User: The target is a response regulatory domain-containing protein from Bacteroidota, possibly just one domain of it, and the binder is a nanobody.

Target: MKKILIVDDEPNIVMSLEYTFKKNNFEVFIARDGQEALDILKNQLPDIIILDVMMPMVDGYSTLEQIKQEPRLENCKVIFLSAKNKEKDIEKGLSLGANLYITKPFSLKKLVEQAQELLN

Starting nanobody: QVQLVESGGGSAQPGGSLRLSCAVSGSLSNIKSMGWFRQAPGKQRELVARIYAEDGKTNYADSVKGRFTISRDNGWNTVYLQSNSLKPEDSAVYYCNVADSSEGLSFFYAYWGQGTQVTVSS

Predicted structure:
Amino acid sequence: MKKILIVDDEPNIVMSLEYTFKKNNFEVFIARDGQEALDILKNQLPDIIILDVMMPMVDGYSTLEQIKQEPRLENCKVIFLSAKNKEKDIEKGLSLGANLYITKPFSLKKLVEQAQELLN
Amino acid sequence: QVQLVESGGGSAQPGGSLRLSCAVSGSLSNIKSMGWFRQAPGKQRELVARIYAEDGKTNYADSVKGRFTISRDNGWNTVYLQSNSLKPEDSAVYYCNVADSSEGLSFFYAYWGQGTQVTVSS
Repeated sequence: MKKILIVDDEPNIVMSLEYTFKKNNFEVFIARDGQEALDILKNQLPDIIILDVMMPMVDGYSTLEQIKQEPRLENCKVIFLSAKNKEKDIEKGLSLGANLYITKPFSLKKLVEQAQELLN
Repeated sequence: QVQLVESGGGSAQPGGSLRLSCAVSGSLSNIKSMGWFRQAPGKQRELVARIYAEDGKTNYADSVKGRFTISRDNGWNTVYLQSNSLKPEDSAVYYCNVADSSEGLSFFYAYWGQGTQVTVSS
């Protein structure tokens, strides 16, 4: 069973992602900010992380930087899912090592398809 | 699947030159940019040079300006880094990068090569 960590503080986004990924046979973990995500990652090794950029305290960019410092997480796929849609924001996320950057609003169906393709 | 394969790395003397190549294959939808990054032991990966598909503009790290030149073929199947006046500080693993987007404006992808070592003797 594939594992996914969803890191986002928007309840409707989290509910939609959780429901859809559970229907696609993922084990779903949820964090509401970057620190909670890093705490979960101490004990879990997800196949894929969906990571919001705009979070209080530890933002998504800082969270990804810390993830990339951990050798045991080197195979985790990372998708940014963010309202930040400027070219510089997208470039920054991809340059930090995200496999995919998705701007809001987004197609949930396409997100799931692309997540599955990253794990193909 | 998209694959990026770097070549042209190796050893050089200070003041020497190397030409790095990156062959890009697979299904890309709408290339946004291609570039070169590098990572020395114990350091974070850093941008070296990038070339944008829309307007052909280039961006270089300050540490390589005037010494390195990024270029590409007409089909965006190969991106090059001509690395002149090499210094020991240029020693690193060099990674090719492609930024791509799928149909629409919401999905943006990054692809990376496995890297090629450049070593400039001290």

What is the site like?

Reply: It spans helices, strands and loops of the target, including a helical face with E87, I90, E91, L94 and S95 and a strand from L100 to T103. Numbering is sequential along each chain, not by an antibody scheme. Every structure and effect here is computed, not measured. Each mutant is built on the best design so far, the incumbent, and compared with it.

User: Does M34A in the nanobody weaken or strengthen predicted binding?

Reply: It weakens it. Neither side chain at this CDR1 position makes steady contact with the target, so contacts don't explain the loss. Methionine may support the nanobody's own fold.

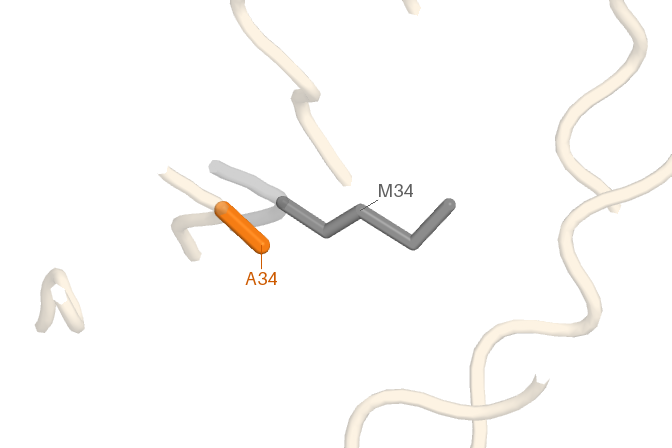
M34A, with no target residue near enough to draw; close-ups show old side chains gray, new ones orange and target residues blue. In every panel, a dashed line is a polar contact in that particular model; the description keeps to bonds found in a majority of the models.

User: Would a mutant with Y52D and L105W improve on the incumbent?

Reply: No, it's a large predicted setback, with no reliable bound arrangement. Y52 in CDR2 normally hydrogen-bonds to and lies against target E91, while L105 in CDR3 only grazes target T103. Aspartate might repel that glutamate, but either substitution could be responsible.

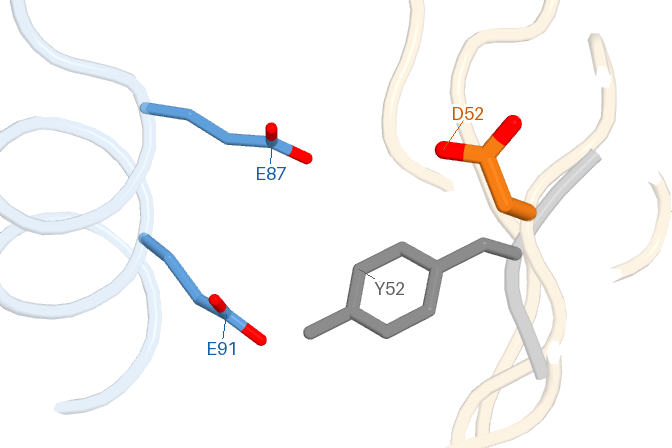
Y52D beside target E87 and E91.

User: Suppose R50N and S106G are introduced. What happens?

Reply: Binding probably weakens. In CDR2, N50 loses arginine's salt bridge to target E91 and hydrogen bond to target S95. G106 in CDR3 keeps the backbone pairing with target T103, but the hydrogen bonds from Y52 and S102 to the target disappear. The lost positive charge is one plausible cause.

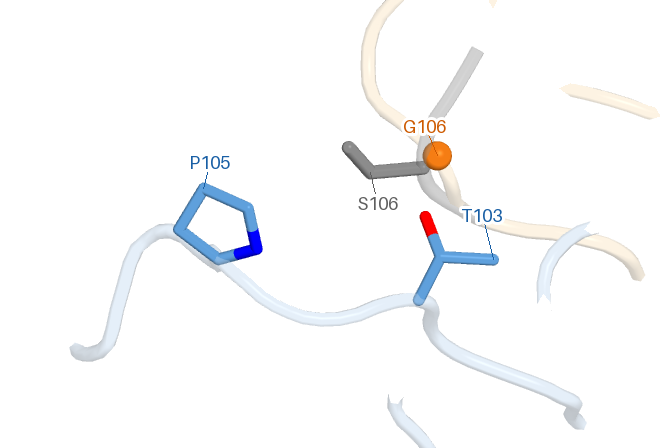
S106G near target T103 and P105.

User: Do S106T and A110G weaken or strengthen binding?

Reply: They weaken it, by prediction. Both CDR3 positions keep their backbone hydrogen bonds, to target T103 and N99 respectively. Glycine, however, lacks the methyl group that rests on target L94, which may explain the decline.

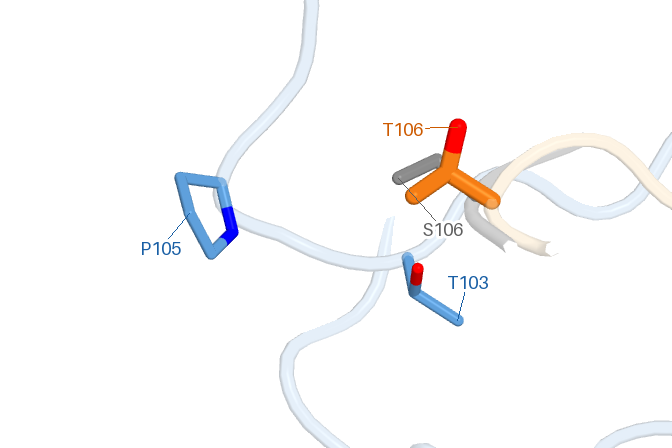
S106T near target T103 and P105.

User: Would F107Y with Y109T be an improvement?

Reply: No, the prediction is far worse and yields no trustworthy complex. In the incumbent's CDR3, F107 nestles among target L100, I102, K110, L111 and Q114, while Y109 covers target L100 and hydrogen-bonds to Q114. Adding a hydroxyl to one ring while removing the other may spoil this largely hydrophobic fit.

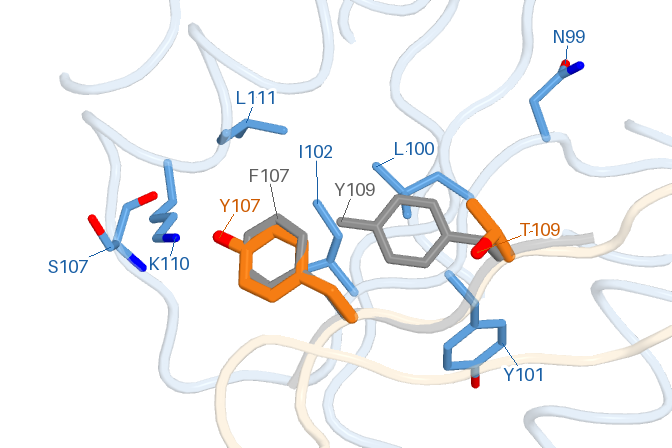
F107Y and Y109T by target L100, I102, K110 and L111.

User: What if L105I comes alone?

Reply: Binding probably weakens. Leucine's faint touch on target T103 disappears, which seems too little to explain it. Isoleucine branches nearer the backbone and might alter the loop's shape.

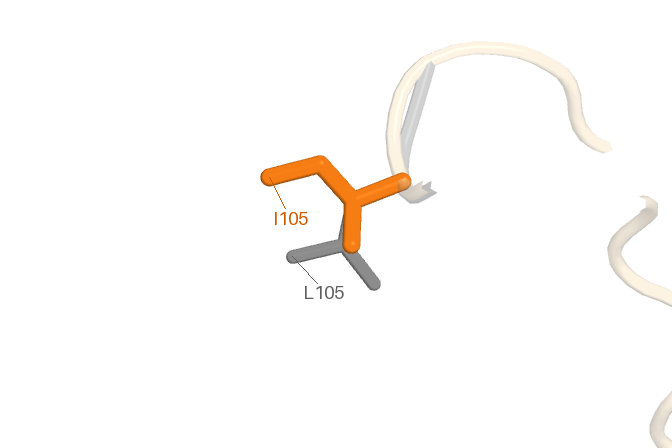
L105I, with no target residue near enough to draw.

User: Do E103R and F107L strengthen or weaken binding?

Reply: They weaken predicted binding sharply, leaving no dependable pose. E103 in CDR3 forms a salt bridge with target K110, which arginine would be expected to repel. Leucine also removes the ring at 107, so the blame can't be divided.

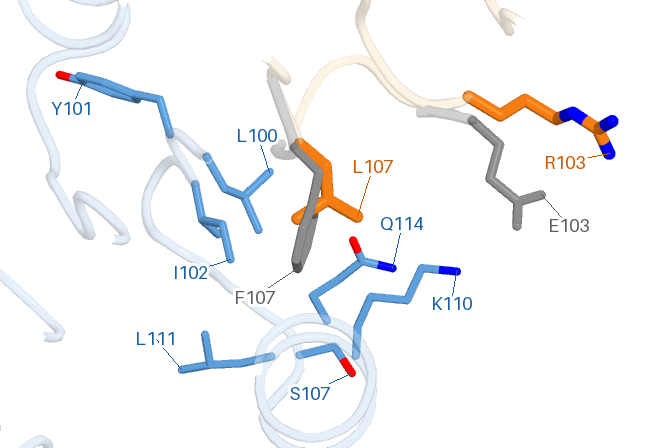
E103R and F107L near target L100, I102, K110 and Q114.

User: Would the K32R and A99F mutant beat the incumbent?

Reply: Yes, it's a predicted improvement and becomes the incumbent. In CDR1, K32 only brushes target E87, whereas R32 forms a salt bridge with it. In CDR3, A99 has no steady contact, whereas F99 lies against target E91, L94 and S95. Charge pairing and a better-filled gap may both contribute.

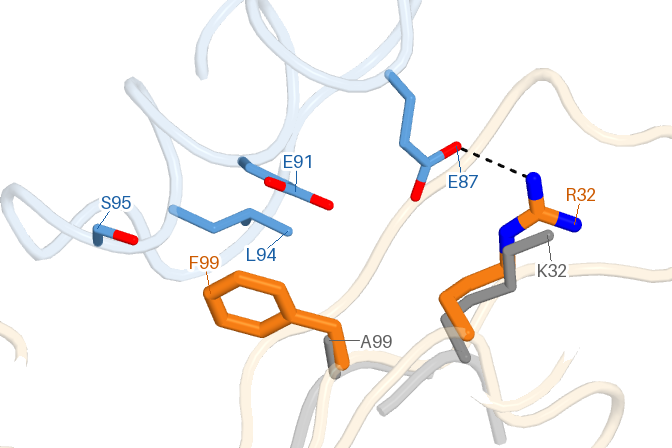
K32R and A99F facing target E87, E91, L94 and S95.

User: Suppose S106R and F107I go in next.

Reply: Binding likely improves, and both are carried forward. R106 keeps serine's hydrogen bonds to target T103, and also rests on target P105 and hydrogen-bonds to its backbone. I107 retains target I102, K110 and Q114 but loses L100 and L111, and Y109 loses its hydrogen bond. Arginine's reach may outweigh these losses, though neither substitution is tested alone.

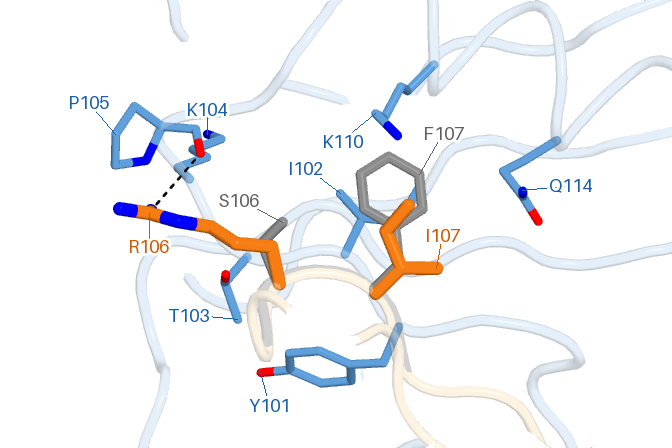
S106R and F107I along target I102, T103, P105 and K110.

User: Does Y109R weaken or strengthen binding?

Reply: Neither; the prediction is steady, so the incumbent stays. Arginine's long chain still covers target L100, and a hydrogen bond to target Q114 replaces tyrosine's packing there. Binder E103 also regains its salt bridge with target K110, without net benefit.

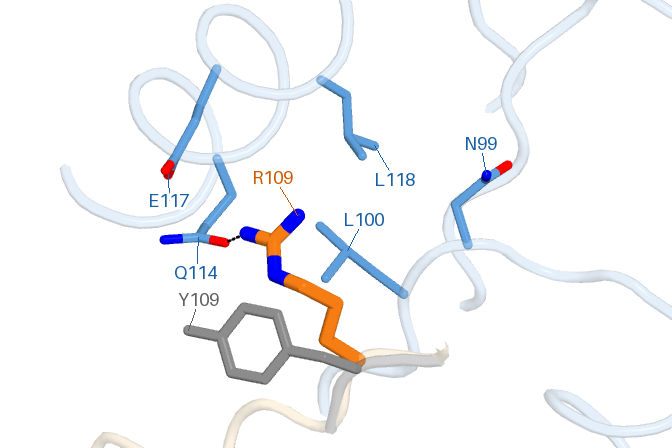
Y109R near target L100, Q114 and E117.

User: Would Y52L with F108P be an upgrade?

Reply: No, it's a severe predicted setback, with no convincing docked structure. Leucine can't reproduce Y52's hydrogen bond to target E91. F108 in CDR3 leans on target I90 and pairs with the backbone of target Y101, whereas proline has neither an aromatic ring nor an amide hydrogen. Either loss could matter.

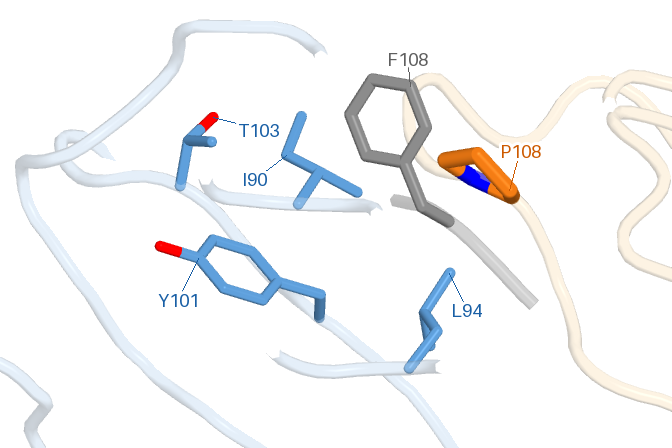
F108P near target I90, L94 and Y101.

User: What happens with I107L and Y109M?

Reply: Binding probably weakens. L107 keeps target I102 and Q114 but loses K110, and M109 keeps only target L100. Binder R106 also lets go of target P105, suggesting that hydrophobic character alone doesn't keep the loop seated.

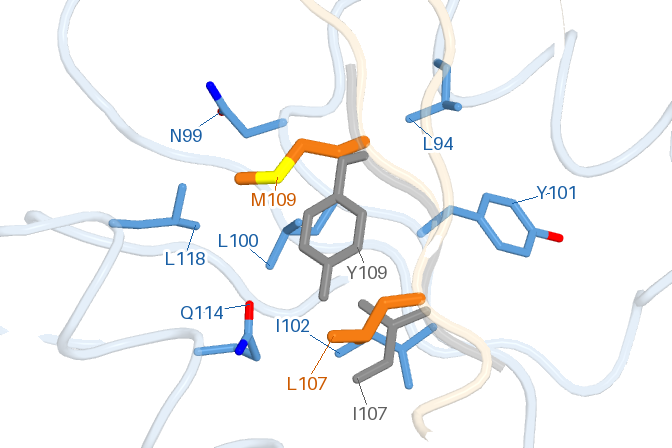
I107L and Y109M by target L100, I102 and Q114.

User: Do K57R and Y109R strengthen or weaken binding?

Reply: Neither, by prediction, and they aren't kept. R57 in CDR2 gains a salt bridge with target E87, and R109 gains one with target E117. But binder R32 loses its bridge to that same E87, and A110 loses its backbone bond to target N99. Gains and losses appear to cancel.

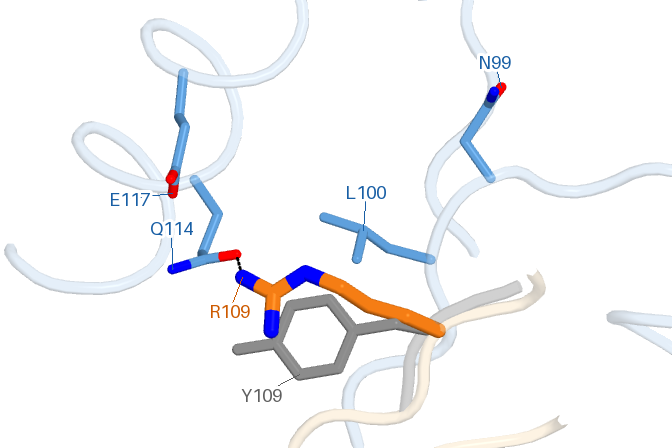
Y109R near target L100, Q114 and E117.

User: Would Y52F with Y109P improve on the incumbent?

Reply: No, it's a predicted setback. Without the hydroxyl, F52 loses its hydrogen bond and hardly reaches target E91. P109 still touches target L100 but no longer Q114. New packing elsewhere apparently doesn't compensate.

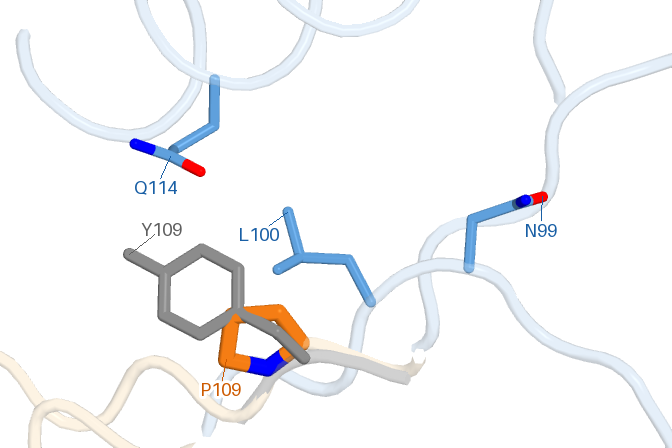
Y109P near target N99, L100 and Q114.

User: Suppose F108W is introduced alone.

Reply: Binding likely improves, making this mutant the incumbent. Tryptophan keeps the contact with target I90 and the backbone bond to target Y101, and its larger ring also reaches target E87. Binder Y109 regains its hydrogen bond to target Q114. Broader coverage of the helix plausibly explains the gain.

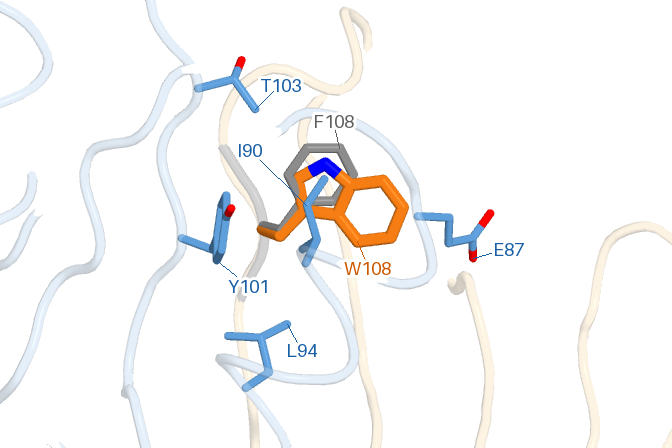
F108W by target E87, I90 and Y101.

User: Does W108Y weaken or strengthen binding?

Reply: It weakens predicted binding. Tyrosine keeps the backbone bond and touches target I90 and Y101, but like phenylalanine it misses target E87. Binder Y109's hydrogen bond goes too. The site seems to prefer the double ring.

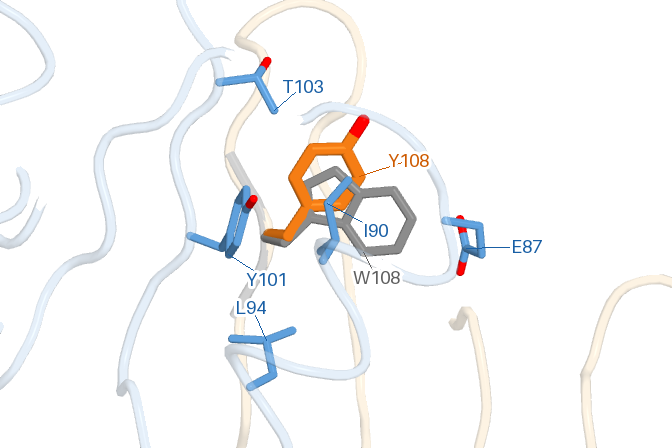
W108Y by target E87, I90 and Y101.

User: Would R50Y with I107Y be an improvement?

Reply: No, it's a large predicted setback. R50 now only skims target E91 and S95, and Y50 skims just S95. Y107 adds target L100 and K110 to isoleucine's contacts, so the contacts don't explain the drop. Losing charge near target E91 or burying a hydroxyl might.

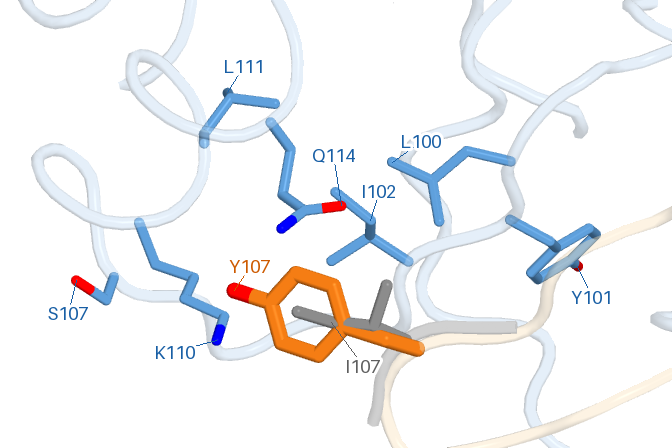
I107Y among target L100, I102, K110 and Q114.

User: What happens with F99R and Y109R?

Reply: Binding probably weakens. R99 keeps target L94, forms a salt bridge with E91 and hydrogen-bonds to S95, but binder Y52 loses its hold on that E91. R109 still engages target L100 and Q114. Since Y109R is neutral on an earlier incumbent, F99R is the likelier cause.

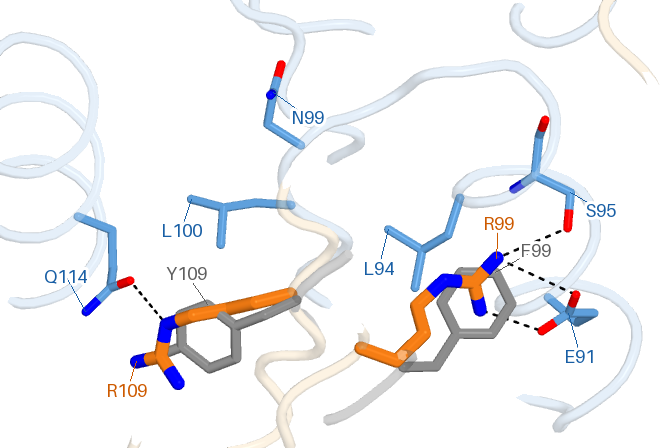
F99R and Y109R near target E91, L94, S95, L100 and Q114.

User: Which design is best overall, and what does this target want?

Reply: The best carries K32R, A99F, S106R, F107I and F108W. It has a confidently modelled interface and is predicted to bind far better than the start.

Final nanobody: QVQLVESGGGSAQPGGSLRLSCAVSGSLSNIRSMGWFRQAPGKQRELVARIYAEDGKTNYADSVKGRFTISRDNGWNTVYLQSNSLKPEDSAVYYCNVFDSSEGLRIWYAYWGQGTQVTVSS

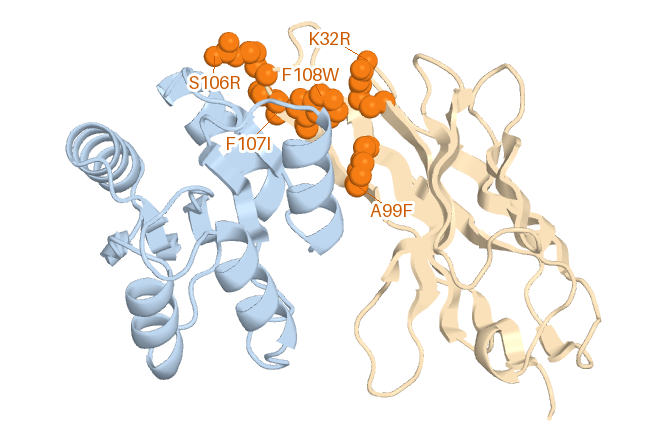
The final complex, with the target pale blue, the nanobody pale orange and side chains differing from the start as orange spheres.

The predictions favor a CDR3 whose backbone pairs with target T103, Y101 and N99 through binder positions 106, 108 and 110. Along it, they favor arginine at 106 reaching target P105, isoleucine at 107 against target I102, tryptophan at 108 over target E87 and I90, and alanine at 110 on target L94. Position 109 suits a side chain that spans target L100 and Q114, either tyrosine or arginine.

Facing the target's helix, they favor arginine at 32 for E87, tyrosine at 52 for E91, and phenylalanine at 99 over E91, L94 and S95, with framework F37 also on S95. Several of these preferences rest on paired substitutions.

They argue against replacing binder M34, R50 or L105 despite their sparse final contacts and, more tentatively, against proline at 108 or 109, tyrosine at 107, like charges facing target E91 or K110, and new salt bridges that displace existing contacts.